# A nanobody against the helical face of an acylphosphatase

The target was an acylphosphatase from a Spirochaetota bacterium: MPGVRKHLIIRGRVQGVFYRVSFQERAFALDVTGWVKNNYEGSVEAVIEGSEGSIDKLIKWCYHGPRGASVTDVEVKSEEHTGSFNTLSIKHGGW

The starting binder was a nanobody of 113 residues: DVQLVESGGGLVQPGGSLRLSCAASESLSNIYLLAWYRQGPGEQRELVAVIFSSGRTEYADSVKGRFTISRDNAKNMVYLLMSNLRPEDTAVYYCNRYRGSPWGQGTQVTVSS

Predicted complex (target, then binder):
């Protein structure tokens, strides 16, 4: 199956609840690569690549998140697959 | 907010079929997960079926093999084809974004012997 790339913005009470670590753990289990970070305004942002099935599974989980999270929206945009990632990294925002 | 309006419910005998329709006020092409839910008398609302933008589907165990969710992005429609209906399928059926709000009025399906 050809790989897909998605850009996610996850909104709600999603910071300070281990969202990024849980995201990374699930991505590893699904062979999904890319990055995830906290944004200053309180959202979690990610860019992910993987098989369509694995990406679907991860995105469905994103609507729930870890215990303690309260997800109100998951914005998903398709992007052109690049194959440029070799892991799922947690990025640390500067601001 | 996208508005989703359900239709197609009615009274049907056990073993019968119905197709529910859900019309969206905005393009569905940017909505990743769409779902049908139902709420029976005195019950909590429950997920029935999910359809991904890829076309992949998932179903509650109680309806697997009997119900089919589909989406037509060109017509901004979501459908639920219900076959081999049983009295326990009696409920108000709702269409929404997965874990979305607000809810529409739903469409009543009644399966009676």
């Amino acid at each position: 199956m050809p790989g897909v790339r998605k850009h996610l913005i996850i909104r709600g009470r999603v910071q300070g609840v281990f969202y990024r670590v849980s995201f990374q753990e699930r991505a590893f289990a699904l062979d999904v690569t890319g990055w995830v970070k906290n944004n200053y305004e309180g959202s979690v942002e990610a860019v992910i690549e993987g098989s369509e099935g694995s990406i679907d599974k991860l995105i469905k989980w994103c609507y729930h998140g870890p215990r303690g999270a309260s997800v109100t929206d998951v914005e998903v945009k398709s992007e052109e697959h690049t194959g440029s990632f070799n892991t799922l990294s947690i990025k640390h925002g500067g601001w | 907010d996208v508005q989703l309006v359900e239709s197609g419910g009615g009274l049907v005998q056990p073993g019968g079929s119905l197709r529910l329709s859900c019309a969206a006020s905005e393009s569905l092409s940017n909505i990743y997960l769409l779902a049908w839910y139902r709420q029976g008398p005195g019950e909590q609302r429950e997920l029935v079926a999910v359809i991904f933008s890829s076309g992949r589907t998932e179903y509650a165990d109680s309806v697997k093999g009997r119900f089919t969710i589909s989406r037509d992005n060109a017509k901004n429609m979501v459908y639920l084809l219900m076959s081999n209906l049983r009295p326990e399928d009696t409920a108000v059926y709702y269409c929404n974004r997965y874990r979305g709000s607000p809810w529409g009025q739903g469409t009543q399906v009644t399966v009676s012997s």

The site was a helical stretch of the target carrying E52, D56, I59, K60, Y63 and H64, with V76 on a neighboring strand. Numbering runs sequentially along each chain and follows no antibody scheme. All structures and outcomes were computed, and none was tested by experiment.

From the binder's CDR1, Y32 hydrogen-bonded to the target's D56 and lay against I59 and V76, while L33 touched K60 and Y63. From CDR2, F52 rested on D56 and K60, S54 touched E52 and hydrogen-bonded to D56, and R56 and E58 formed salt bridges with D56 and K60, respectively. From CDR3, Y98 and R99 met the end of the helix. Each mutant was compared with the parent sequence, meaning the best design up to that point.

## CDR3 and CDR1 against the helix

Y98D was strongly disfavored by the calculation. The binder's tyrosine had lain across the target's K60, Y63 and H64 and hydrogen-bonded to H64. With aspartate, no reliable complex emerged, suggesting that a short carboxylate could not replace the ring, even near a lysine.

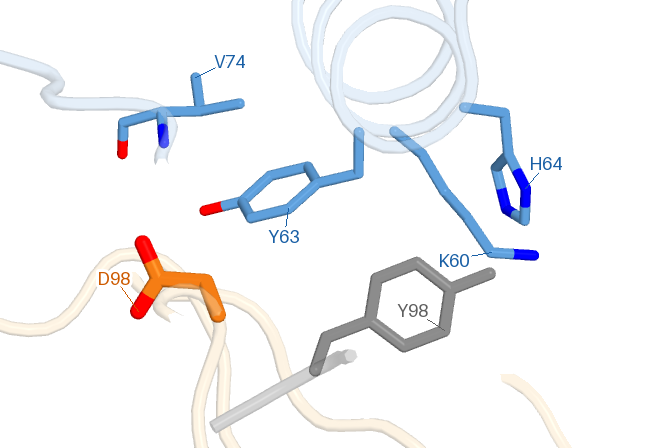
Y98D overlaid on the parent's pose, with the old side chain gray, the new one orange and target residues, including K60, Y63 and H64, blue. In every panel, a dashed line is a polar contact in that particular model; the text counts only contacts that most of the models share.

Y98R+R99H greatly reduced predicted binding. The binder's R99 had touched the target's Y63 and H64 and hydrogen-bonded to the Y63 backbone. Replacing it along with the tyrosine left no trustworthy pose, and the blame could not be divided.

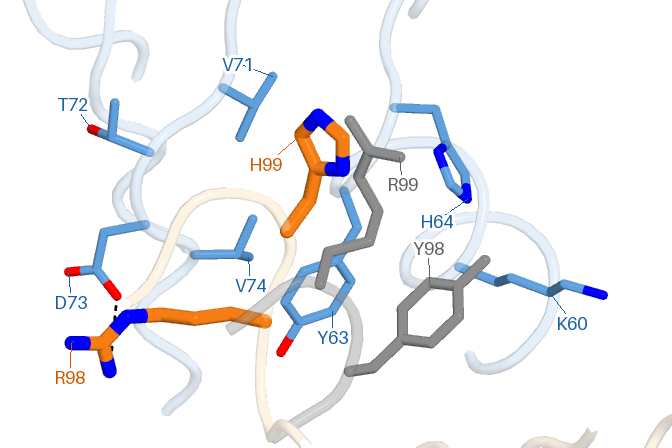
Y98R+R99H near the target's K60, Y63 and H64.

With Y32N, the modelled interaction became much weaker, and the binder could not be placed with confidence. Asparagine can form hydrogen bonds, but it was probably too short and polar both to reach the target's D56 and to cover I59 and V76.

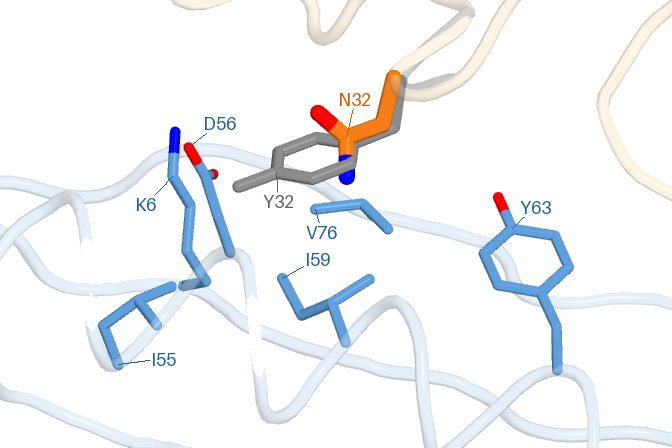
Y32N on the parent's pose, near the target's D56, I59 and V76.

Y32A+R56Y was also heavily disfavored by the calculation. It removed the CDR1 ring and the CDR2 salt bridge, both of which had engaged the target's D56. No dependable pose remained to show which loss mattered more.

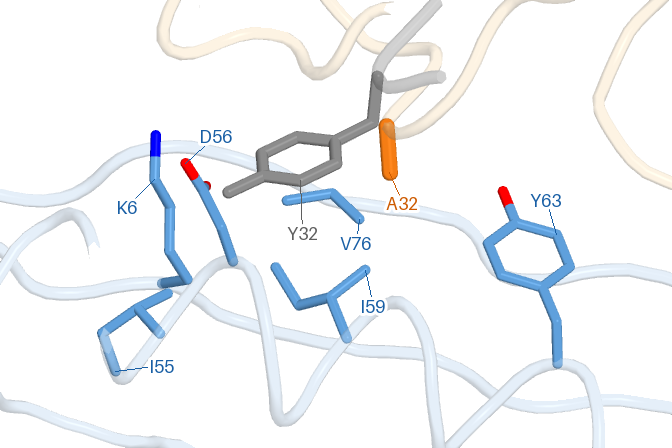
Y32A beside the target's D56, I59 and V76.

Predicted binding fell sharply with R99Y, and the docking became uncertain. A rigid ring may have fitted poorly where the binder's flexible, positively charged arginine had run along the target's Y63 and H64.

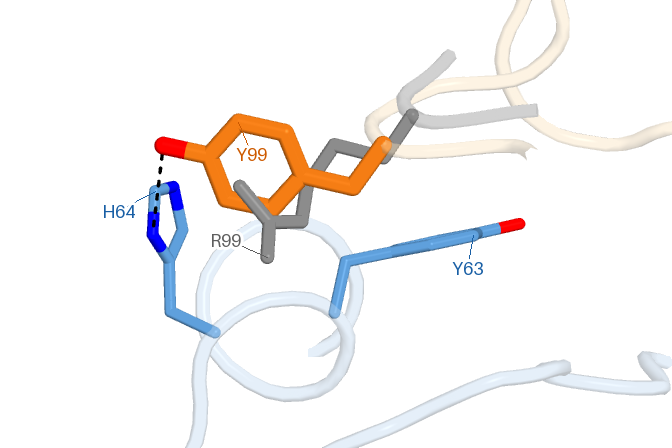
R99Y next to the target's Y63 and H64.

## Around the target's D56 and Y63

R56N improved predicted binding and became the parent sequence. The binder's salt bridge to the target's D56 gave way to a hydrogen bond with the same residue. Exposed salt bridges often yield little net energy, and a compact amide may have sat more easily beside a carboxylate already engaged by the binder's Y32 and S54.

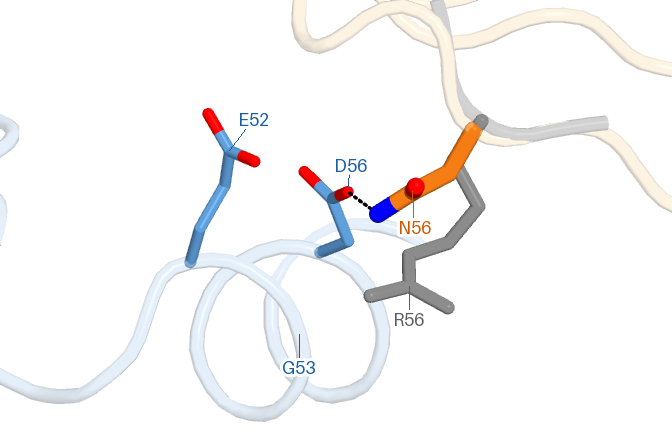
R56N near the target's E52, G53 and D56.

L33I+R99K strengthened the modelled interaction further, and both edits were carried forward. In CDR1, isoleucine touched the target's K60 and Y63 as leucine had. In CDR3, lysine stayed against Y63 and H64 but lacked the hydrogen bonds that arginine had made in the parent, to H64 and the Y63 backbone. These contacts did not explain the gain, and neither edit could be credited alone.

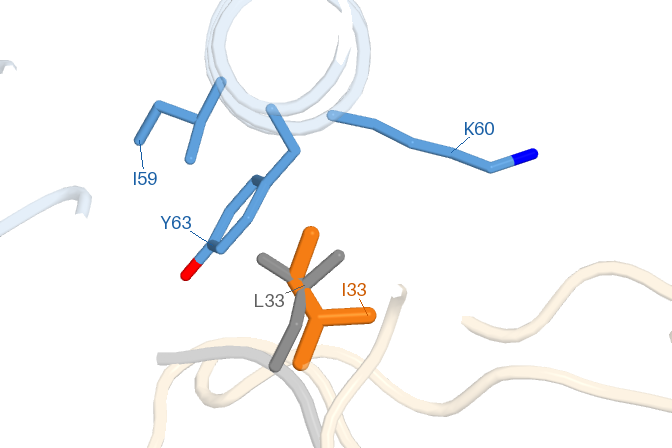
L33I beside the target's I59, K60 and Y63.

## The aromatic side chains of the binder

F52A+Y98V was strongly disfavored by the calculation. The binder's F52 had covered the target's D56 and K60, and Y98 had continued that cover toward H64. The smaller replacements gave no credible complex, plausibly because they left much of the helix bare.

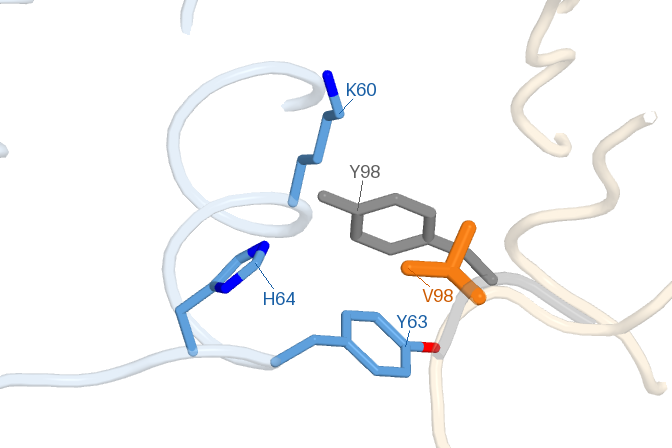
Y98V on the parent's pose, near the target's K60, Y63 and H64.

The milder pair F52I+Y98F still reduced predicted binding greatly, with no settled pose. Position 52 exchanged a flat ring for a branched chain, and position 98 lost the hydroxyl available to bond with the target's H64. Keeping both side chains hydrophobic was apparently not enough.

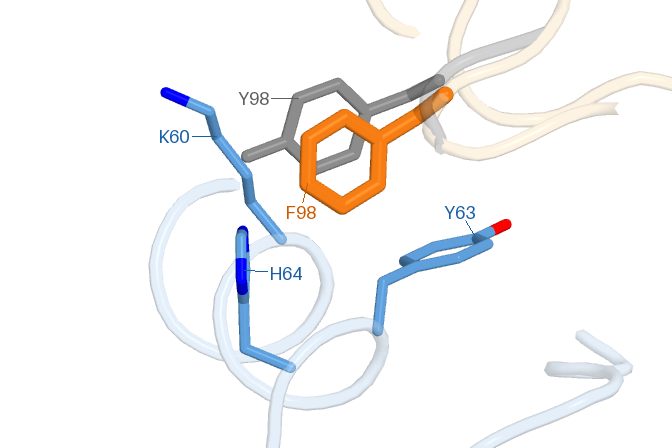
Y98F on the parent's pose, near the target's K60, Y63 and H64.

Y32W made the modelled interaction far weaker. The parent's tyrosine had fitted against the target's D56, I59 and V76 while hydrogen-bonding to D56. Tryptophan could not be docked reliably, perhaps because it is bulkier and holds its donor in a different place.

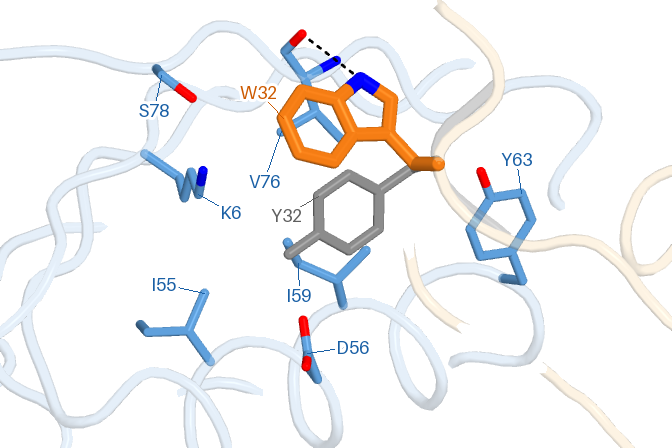
Y32W among the target's D56, I59 and V76.

Predicted binding dropped steeply for Y32F+I33L. Phenylalanine still lay against the target's D56, I59 and V76, and leucine still touched K60 and Y63, but the hydrogen bond from position 32 to D56 was gone. The missing hydroxyl was the likelier cause, although the return to leucine could have contributed.

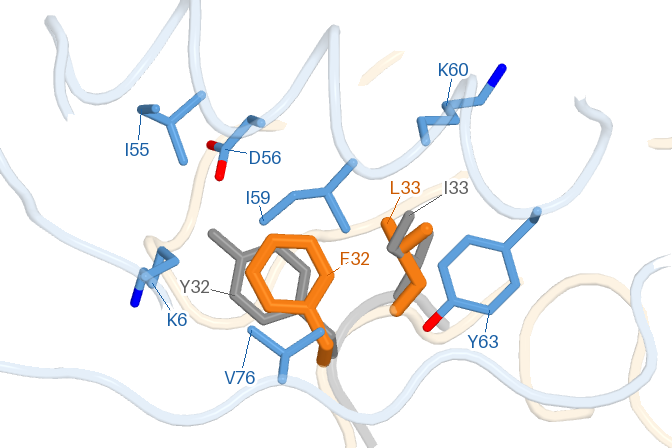
Y32F+I33L against the target's D56, I59, K60, Y63 and V76.

The calculation heavily disfavored F52R+Y98S and found no convincing pose. Arginine might have paired with the target's D56, but it also brought positive charge toward K60, while serine offered a hydroxyl without tyrosine's reach. Either edit could have been responsible.

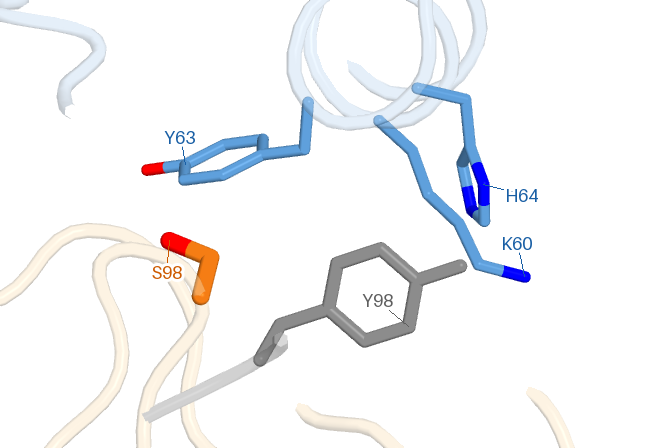
Y98S on the parent's pose, near the target's K60, Y63 and H64.

N56R+Y98L greatly weakened the modelled interaction, leaving the binder's placement in doubt. Since arginine at 56 had allowed a defined complex in the starting design, suspicion fell mainly on leucine, which had neither a ring to lay on the target's Y63 nor a polar group for H64.

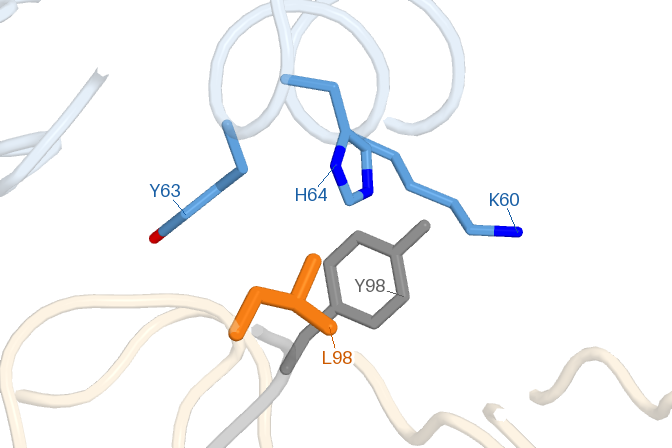
Y98L beside the target's K60, Y63 and H64.

With Y32D+E58I, predicted binding was much reduced and no pose could be trusted. The first edit put an acid where tyrosine had bonded to the target's acidic D56, and the second removed the salt bridge to K60. Their separate costs remained unknown.

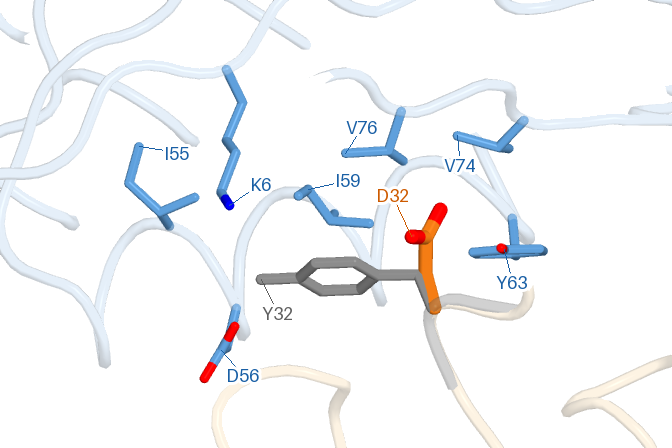
Y32D on the parent's pose, near the target's D56, I59 and V76.

F52H by itself was strongly disfavored by the calculation. Histidine kept a flat ring but yielded no reliable complex. The binder probably needed the larger, nonpolar face of phenylalanine over the carbon portions of the target's D56 and K60.

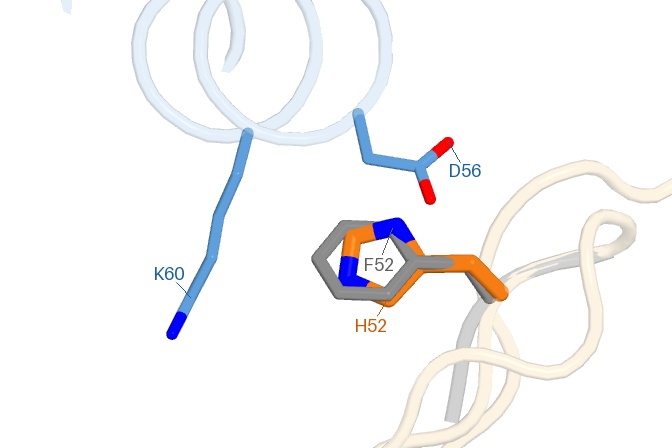
F52H next to the target's D56 and K60.

## The acidic patch and the end of the helix

N56D+K99R made the modelled interaction much weaker. Arginine regained its hydrogen bonds to the target's H64 and the Y63 backbone. In CDR2, however, the asparagine that had bonded to the target's D56 became a negative charge close beside it.

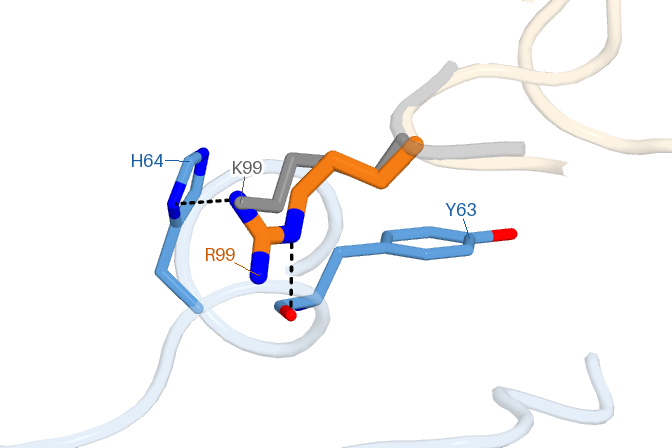
K99R beside the target's Y63 and H64.

N56D alone also caused a large fall in predicted binding, even though the binder's Y98 gained a hydrogen bond to the target's K60. The preceding loss therefore did not require K99R. Aspartate and asparagine are nearly the same size, which pointed to repulsion between the binder's new carboxylate and the target's D56.

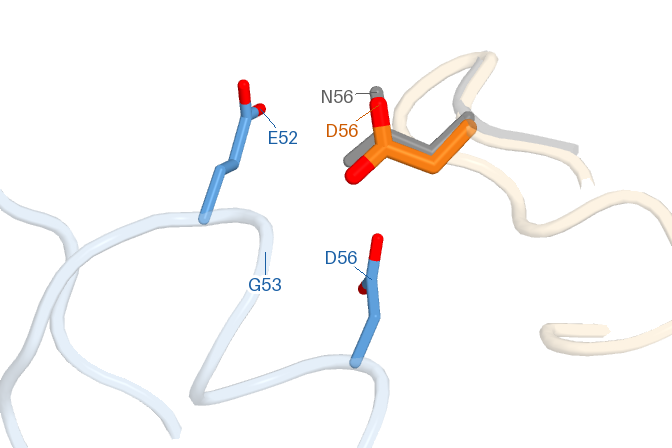
N56D near the target's E52, G53 and D56.

Y98W reduced predicted binding, though less severely. Tryptophan stayed against the target's K60 and Y63 and hydrogen-bonded to the K60 backbone, and the binder's I33 gained contact with I59. Yet both W98 and K99 lost touch with the target's H64, a loss that the new contacts apparently did not repay.

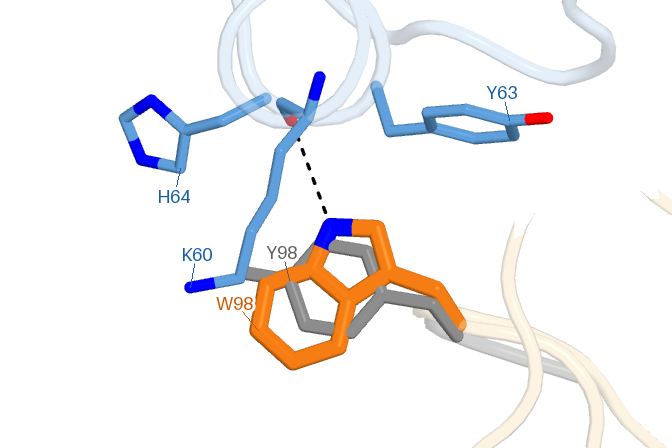
Y98W beside the target's K60, Y63 and H64.

Y32N+F52I was strongly disfavored by the calculation, and no clear docking emerged. Both rings next to the target's D56 were removed. Y32N had already been very costly alone in the starting design, so little could be learned about isoleucine.

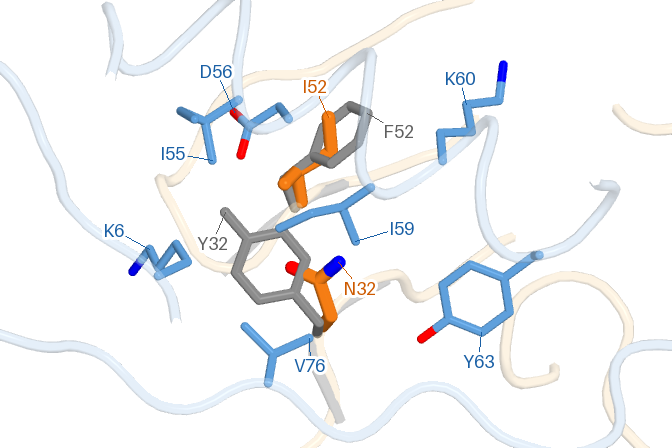
Y32N+F52I on the parent's pose, near the target's D56, I59, K60 and V76.

## The whole interface

The best design overall carried L33I+R56N+R99K: DVQLVESGGGLVQPGGSLRLSCAASESLSNIYILAWYRQGPGEQRELVAVIFSSGNTEYADSVKGRFTISRDNAKNMVYLLMSNLRPEDTAVYYCNRYKGSPWGQGTQVTVSS

Its predicted binding was greatly improved over the start, although confidence in the modelled interface was only moderate.

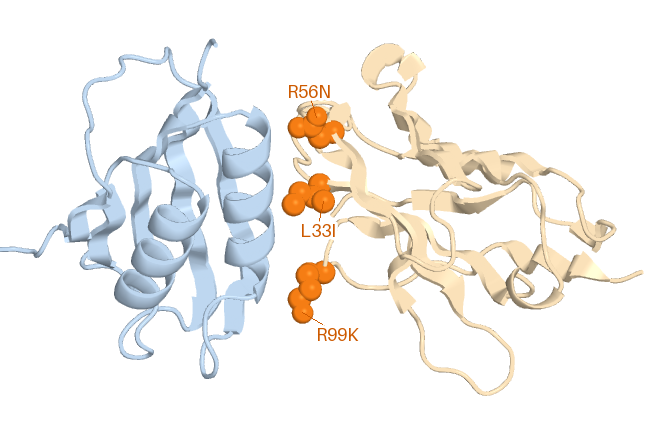
The final complex, with the target pale blue, the binder pale orange and side chains that differ from the start as orange spheres.

The predictions favored a binder that covered the target's helix with aromatic rings at positions 32, 52 and 98. Y32 paired a hydrogen bond to D56 with packing on I59 and V76, F52 covered D56 and K60, and Y98 spanned K60, Y63 and H64 while bonding to H64. Every mutant that altered one of these rings was disfavored, even when the replacement was aromatic.

Around that core, the calculation preferred a small neutral amide at binder position 56 and, as a pair, isoleucine at 33 with lysine at 99. The binder's S54 and E58 supplied polar partners for the target's D56 and K60, but neither was tested alone. The changes to avoid, on these predictions, were an acid beside the target's D56, a ring at position 99, and any edit that gave up the hydrogen bond from Y32 or the contact with the target's H64.